Designing a minibinder against a MarR-type protein

Our target is an HTH MarR-type domain-containing protein from Bacillaceae: MANSGQEPVVLTHLKMVEHLAKRIGDEHLKQIGLTQSQADVIILLAHESDKVFHQRDIERALNYTNPTVTGLLNRLEQKDFIVRQVDPDDSRARIIKLTDAALDVLEEIYRSIRQTEQMILEGFSKEEMDILMPFMSRMAKNALRHV

We start from this 70-residue minibinder: SPLSRRELEAAAAKFFLAFRLLLRLLDRRAARRRRGEDDDDEDEEDEPAKEVVQRGIEAFDAYARGYRAQ

A model of the two together, with the target as the first chain:
């Protein structure tokens, strides 16, 4: 059925909720010395650990500009959360890897995500969550087809 | 079989990252349309980001199926 006559305000509200969640999460991450963008790099590298990452791969995977990722990697290296190693197959390229220190901090990043979700989803029943999760997935799939 | 606590946490993190990335990709597409750029200019540059989004959605679907089975 066509959705004629309905205002397309749902995505605007989702963006507002995401912005608020980011503010909450940034406060939690600040206590462990991270920004959300730095945590995103750690999450990407941890969950794609079978891939070899150069800086450009991170730029493309996270849709960040070169200067943004350069700054993120410099700060993560200063904190000993990444190392840059010469690529044995291309001496001009560097492979980006997480250190053990970054793997230890992943538990704190997960805790920050849980705390943020608990605050935003406060008061939702199981029945409401059973409906919400499939709707969120369906919206994400629809949106992905148009990007 | 049910996902472990670590697997559930990883799935949530993957989805949270994917959702923020999806919103960024949508914003960039909307901006290109306002400038009159061709929507057929989906480029190879965005494919790795789309793959991250897709994997995060898949992780969330697996998590949601485990939650409903309770």
């Amino acid at each position: 059925m066509a959705n004629s006559g309905q205002e397309p305000v749902v995505l605007t509200h989702l963006k507002m909720v995401e912005h608020l969640a980011k503010r909450i999460g940034d406060e939690h991450l600040k206590q462990i010395g991270l920004t959300q963008s730095q945590a995103d790099v750690i999450i990407l590298l941890a969950h794609e650990s079978d891939k070899v990452f150069h800086q450009r791969d991170i730029e493309r995977a996270l849709n960040y500009t070169n200067p943004t990722v350069t700054g993120l990697l410099n700060r993560l290296e200063q904190k000993d959360f990444i190392v840059r190693q010469v690529d044995p197959d291309d001496s001009r390229a560097r492979i980006i890897k997480l250190t053990d220190a970054a793997l230890d901090v992943l538990e704190e990043i997960y805790r920050s995500i849980r705390q943020t979700e608990q605050m935003i989803l406060e008061g939702f029943s199981k029945e409401e969550m059973d409906i919400l999760m499939p709707f969120m997935s369906r919206m994400a799939k629809n949106a992905l087809r148009h990007v | 079989s049910p996902l472990s606590r670590r697997e559930l946490e990883a799935a949530a993190a993957k989805f949270f990252l994917a959702f923020r990335l999806l919103l960024r990709l949508l914003d960039r597409r909307a901006a290109r349309r306002r400038r009159g750029e061709d929507d057929d200019d989906e480029d190879e540059e965005d494919e790795p980001a789309k793959e991250v989004v897709q994997r995060g959605i898949e992780a969330f679907d697996a998590y949601a199926r485990g939650y409903r089975a309770q």

The site is mostly helical. The binder's first helix runs past the target's Tyr110, Ile43, Asp40 and Leu62, while its second meets the target's Arg60 and the stretch from Met133 to Val147. All structures and outcomes here are computed rather than measured, and real binding may differ. Each variant makes swaps in the parent sequence, the best binder so far. Swapped residues always belong to the binder, and their contact partners to the target.

Take R6W, R20L, L21V and F60Y. Arg6 touches Tyr110, Arg20 forms a salt bridge with Asp40, Leu21 meets Leu62, and Phe60 lies against Met133 and Ser137. Does this variant improve predicted binding? No, it is a regression. Trp6 and Tyr60 add contacts, but Leu20 cannot pair with Asp40. That loss may matter, although the binder's Arg24 picks up the acid.

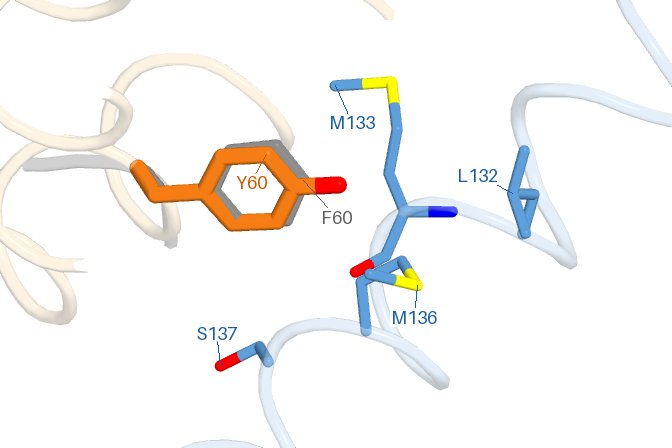
F60Y, with the old side chain in gray, the new in orange, and the target's Met133, Met136 and Ser137 in blue. Dashes in these pictures mark polar contacts in a single prediction; the text goes by what most predictions agree on, which may be fewer bonds.

Now consider L25Y, L26R, E45Y and A49H. Both leucines touch Val147, Glu45 pairs with Arg56 and Arg60, and Ala49 shares a backbone hydrogen bond with Arg60. Would I regret ordering this? Probably; predicted binding gets far worse. No reliable placement of the binder emerges, so contacts cannot tell us which swap is responsible.

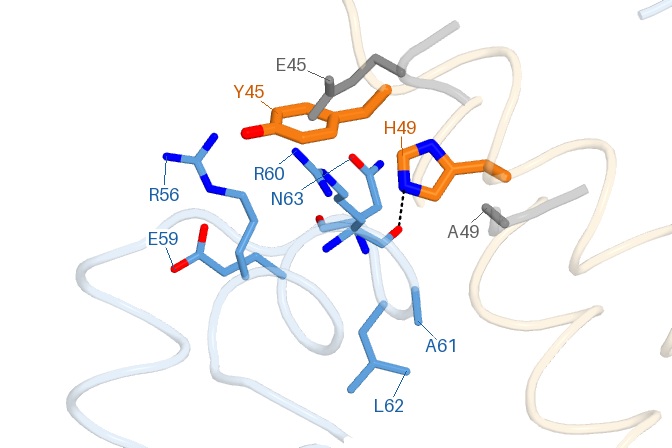
A49H and E45Y near the target's Arg56, Arg60 and Ala61.

Would F16K with R20I mature affinity, given that Phe16 rests on Ile113 and Arg20 pairs with Asp40? No, predicted affinity erodes. Lys16 hydrogen-bonds to Gln36, but Ile20 hardly reaches Glu18 or Asp40. This second setback without Arg20 suggests that these acids favor a positive partner.

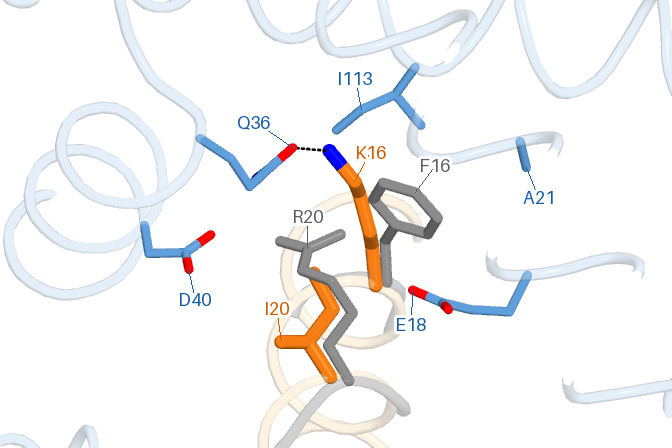
R20I and F16K among the target's Glu18, Gln36, Asp40 and Ile113.

Leu17 sits among Asp40, Leu44 and Leu62, and Arg29 hydrogen-bonds to the backbone of His146. Does L17M with R29A represent an improvement? No; modelled binding is neither better nor worse. The flexible methionine also reaches Ile43, while Ala29 gives up the hydrogen bond. The effects may cancel, or both may be small.

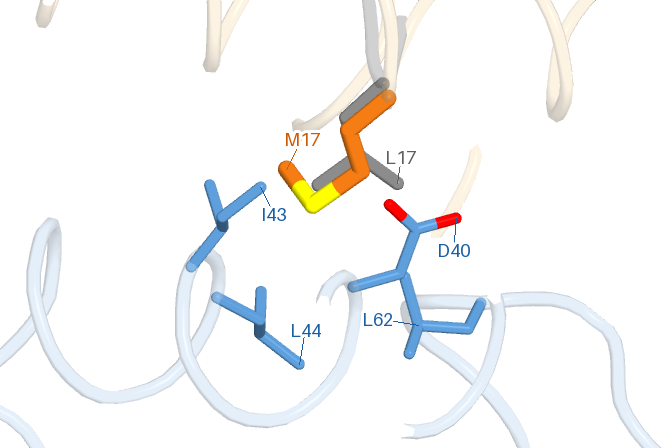
L17M amid the target's Asp40, Ile43, Leu44 and Leu62.

Next come E9Y, A13G, R24G and E45V. Glu9 pairs with Arg114, Ala13 nestles against Ile43 and Tyr110, Arg24 hydrogen-bonds to the Leu62 backbone, and Glu45 pairs with Arg56 and Arg60. Is this an order I'd regret? Probably; binding is expected to weaken. Tyr9 touches Arg114 without a salt bridge, Gly13 only grazes the target, and Gly24 and Val45 make no lasting contact. Glycines may also loosen the helix, so several causes are plausible.

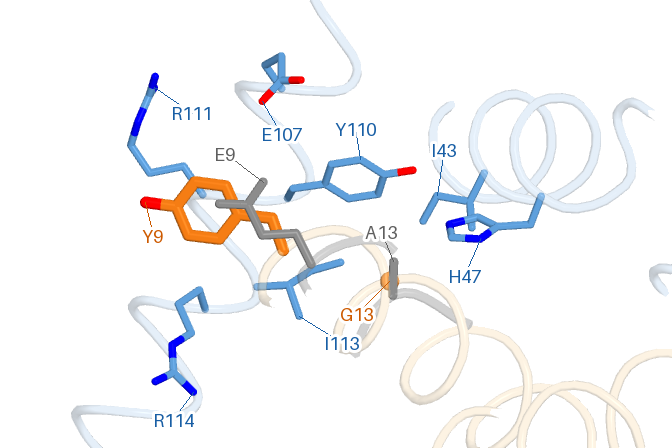
E9Y and A13G beside the target's Ile43, Tyr110 and Arg114.

In the second helix, Pro48 leans on Arg60 and Val53 on Leu144. Would P48V with V53D count as affinity-maturing? No, computed affinity falls sharply, and the binder's position becomes uncertain. Placing a charge against leucine is a plausible cost, but the proline changes too.

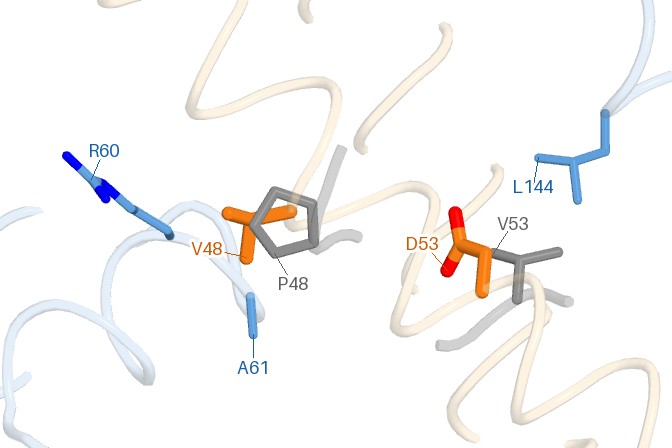
P48V and V53D with the target's Arg60, Ala61 and Leu144.

Does V53L alone, which keeps a hydrophobic side chain against Leu144, improve binding? No, the prediction is a large regression. Leu53 still meets Leu144, but the binder's Leu22 loses the target's Ala140, and other first-helix contacts slip. Perhaps the space fits valine so closely that a longer side chain shifts the helices.

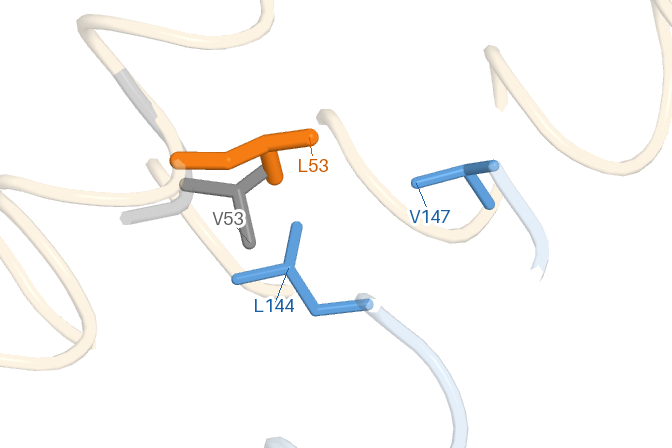
V53L beside the target's Leu144 and Val147.

P48Y puts an aromatic ring where proline touches Arg60. Would I regret ordering it? Probably; modelled binding is much worse. Tyr48 keeps Arg60 and adds Asp57 and Ala61, yet the first helix loses contacts with the target's Lys15, Glu18 and Ala140. Proline may set a local backbone shape that positions both helices.

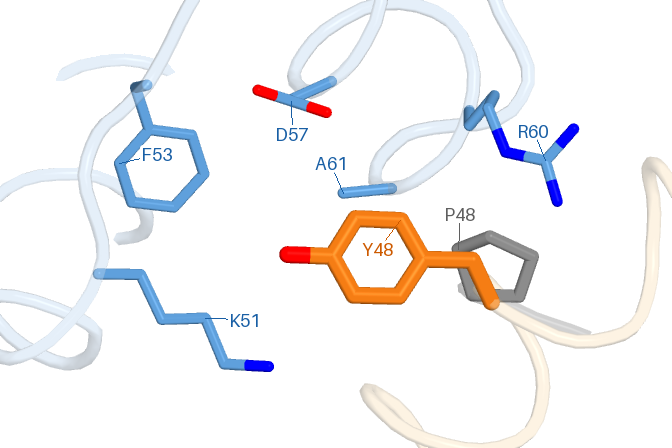
P48Y near the target's Asp57, Arg60 and Ala61.

Suppose P48Y comes with R29V, changing both the proline on Arg60 and the arginine on His146 and Val147. Does that mature affinity? No, predicted affinity drops below that of the parent sequence. Val29 keeps only Val147, and Tyr48 spreads to Lys51, while the binder's Glu44 and Glu45 lose their bonds to Arg60. Replacing the proline again looks costly.

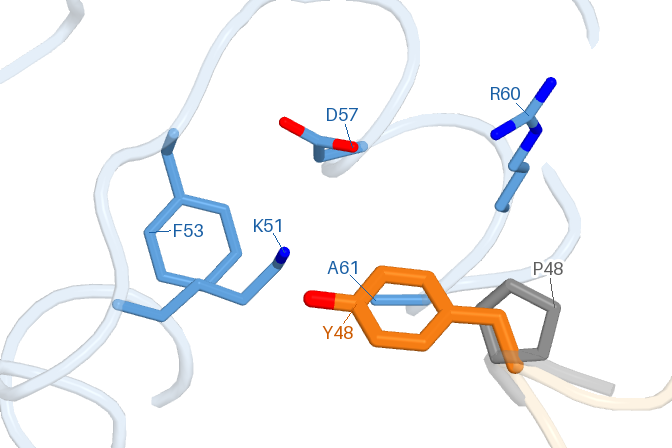
P48Y with the target's Lys51, Asp57, Arg60 and Ala61.

E9D shortens the acid that touches Tyr110 and pairs with Arg114. Does this variant represent an improvement? Yes, predicted binding improves, and it becomes the parent sequence. Asp9 keeps the same partners, so the contacts do not explain the gain. A shorter side chain might sacrifice less freedom in forming the salt bridge.

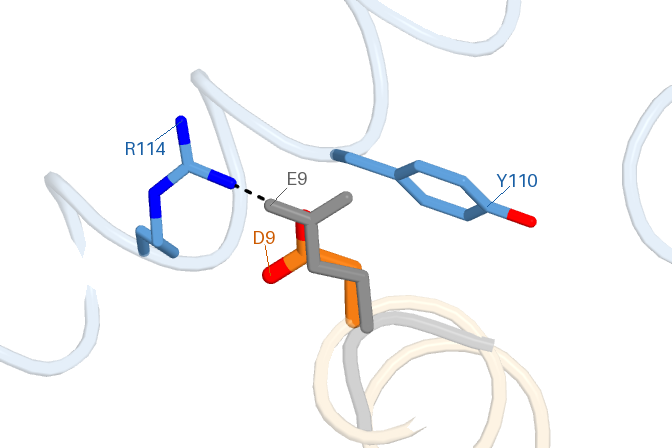
E9D beside the target's Tyr110 and Arg114.

Now try A10G, A11N, K14F and L17M. Ala10 grazes His47 and Tyr110, Ala11 has no regular partner, Lys14 lies on His47, and Leu17 sits among Asp40, Ile43, Leu44 and Leu62. Would I regret this order? No, it improves computed binding, and all four swaps join the parent sequence. Asn11 hydrogen-bonds to His47, Phe14 covers Ile43, His47 and Glu48, and Met17 keeps leucine's partners. The ring and the hydrogen bond plausibly suit this partly hydrophobic patch, but neither is tested alone.

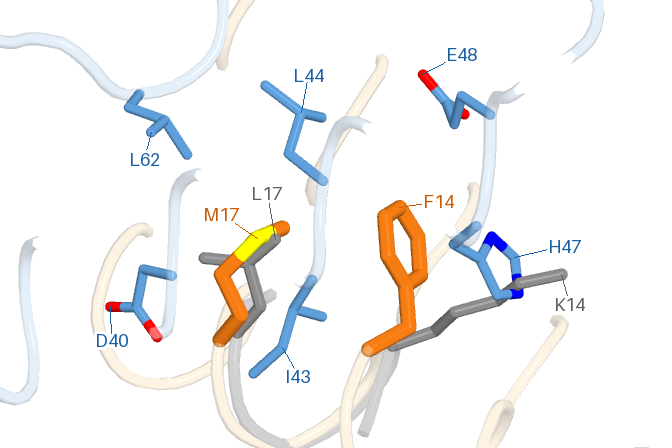
L17M and K14F against the target's Ile43, Leu44, His47 and Glu48.

Asp27 forms a salt bridge with Lys15. Would D27Y be an affinity-maturing change? No, expected affinity stays flat, and Asp27 remains. Tyr27 finds no stable partner, which suggests that the bridge contributes little, as is common for charge pairs exposed to water.

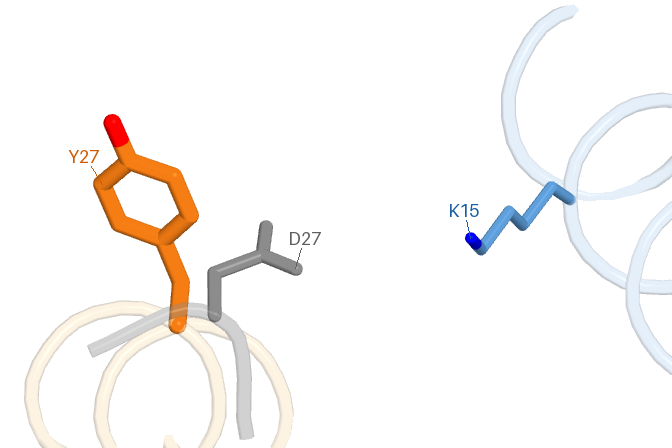
D27Y near the target's Lys15.

In the current parent sequence, Arg6 pairs with Glu107, and Leu21 touches Leu62 and Asn63. Does R6N with L21H improve binding? No, it is a large predicted regression. Asn6 loses the salt bridge, His21 trades Asn63 for Tyr64, and the binder's Leu25 and Arg28 also leave Asn63. Either the missing charge or a polar ring against Leu62 could be responsible.

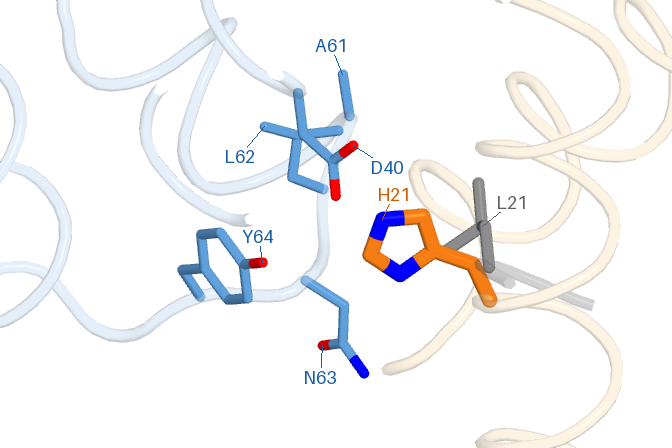
L21H among the target's Leu62, Asn63 and Tyr64.

Ala13 fits against Ile43 and Tyr110, while Ala59 just brushes His47. Is A13R with A59E something I'd regret ordering? Probably; modelled binding gets far worse. Arg13 meets Tyr110 and Ile113, and Glu59 hydrogen-bonds to His47. However, the binder's Asn11 loses His47, and its Phe14 loses Ile43 and Glu48. The larger side chains seem to displace useful neighbors.

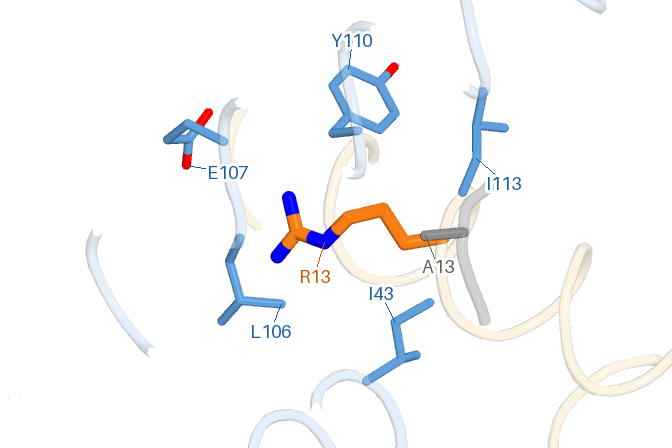
A13R near the target's Ile43, Tyr110 and Ile113.

Consider F16I, R20E, L25K and R68Q. Phe16 touches Ile113 and Glu117, Leu25 touches Asn63, and Arg20 and Arg68 pair with Asp40 and Asp130 respectively. Would these swaps mature affinity? No, predicted affinity erodes badly. The salt bridges vanish, Lys25 has no settled contact, and Glu20 sits close to the target's Glu18. Repulsion between those acids probably contributes.

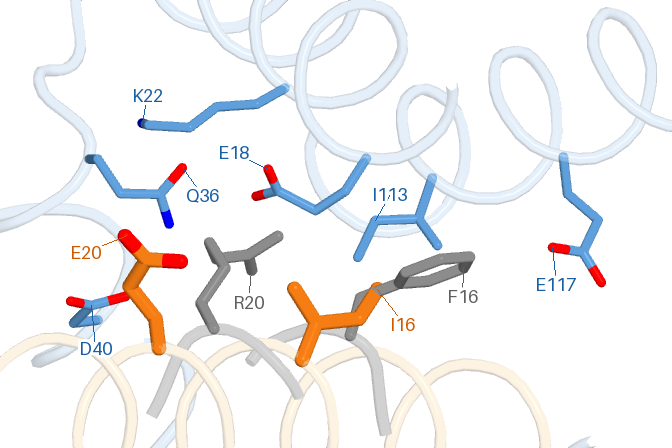
R20E and F16I with the target's Glu18, Asp40, Ile113 and Glu117.

Ala12 makes no consistent contact, and Asp46 only skims Asn63. Does A12L with D46E represent an improvement? Yes, computed binding improves, and both swaps enter the parent sequence. Leu12 reaches Ile113 and Glu117, while Glu46 remains marginal. Added hydrophobic contact is the likelier explanation, though the swaps are not separated.

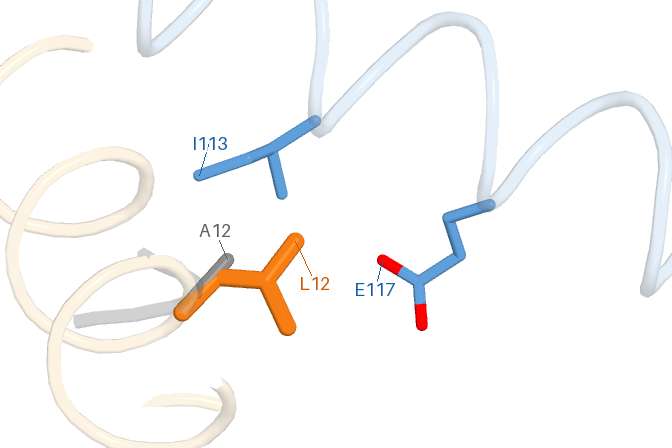
A12L beside the target's Ile113 and Glu117.

Phe16 also rests on Ile113 and Glu117, whereas Arg33 has no steady partner. Would I regret ordering F16L with R33E? Not really; predicted binding is about unchanged, and the parent sequence stands. Leu16 keeps Ile113 but not Glu117, and Glu33 stays unengaged. An aromatic ring seems dispensable here, at least with the binder's Leu12 nearby.

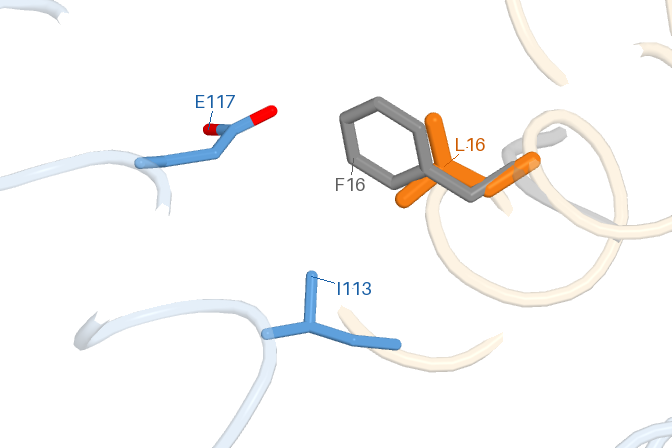
F16L near the target's Ile113 and Glu117.

Glu47 has no lasting hold on the target, and Ala64 touches Met133. Would E47R with A64S be considered affinity-maturing? No, modelled affinity stays flat, so neither is kept. Arg47 finds no partner either, and serine is apparently small enough to take alanine's place against Met133.

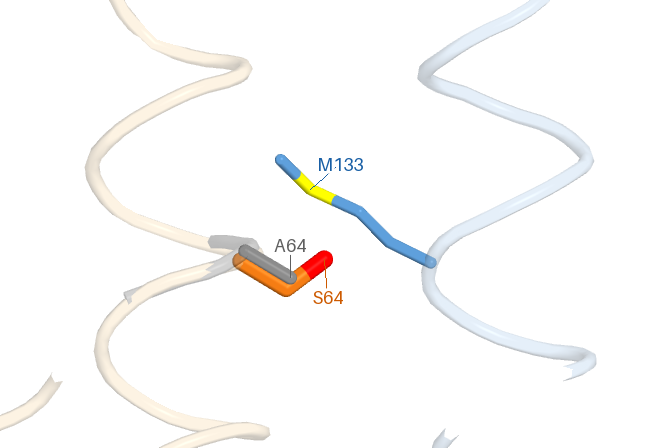
A64S against the target's Met133.

The best design carries E9D, A10G, A11N, A12L, K14F, L17M and D46E, and is predicted to bind far better than the start: SPLSRRELDGNLAFFFMAFRLLLRLLDRRAARRRRGEDDDDEDEEEEPAKEVVQRGIEAFDAYARGYRAQ

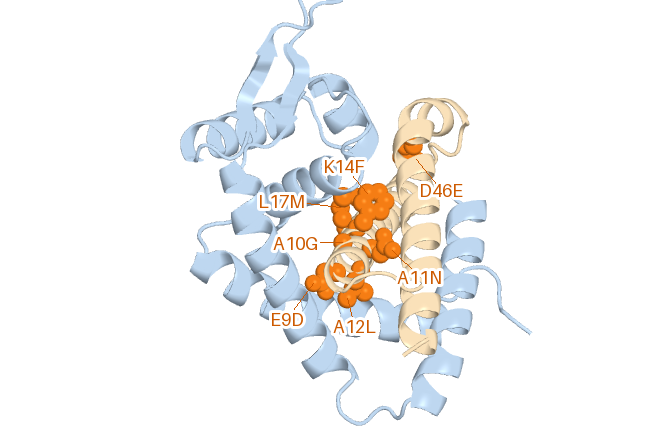
The final complex, with the target in pale blue, the binder in pale orange, and side chains changed from the start as orange spheres.

So what does this target want? Along the binder's first helix, the predictions favor a short acid at position 9 for the target's Arg114, the only gain traced to a single swap. They also favor hydrophobic side chains at 12 and 16 over Ile113, and at 14, 17 and 21 across Ile43, Leu44 and Leu62. Grouped swaps suggest keeping asparagine at 11 for His47, alanine at 13 against Ile43 and Tyr110, and arginines at 6, 20 and 24 for Glu107, Asp40 and the Leu62 backbone.

On the second helix, the predictions favor proline at 48 against the target's Arg60 and valine at 53 against its Leu144, while the binder's Ile57, Phe60, Tyr63 and Tyr67 line the target helix bearing Met133 and Ala140. Binder positions 27, 33 and 47 appear tolerant. The changes to avoid are an acid at 20, a polar ring at 21, and extra bulk at 13, 48 or 53, where a larger side chain can still touch the target while contacts elsewhere are lost.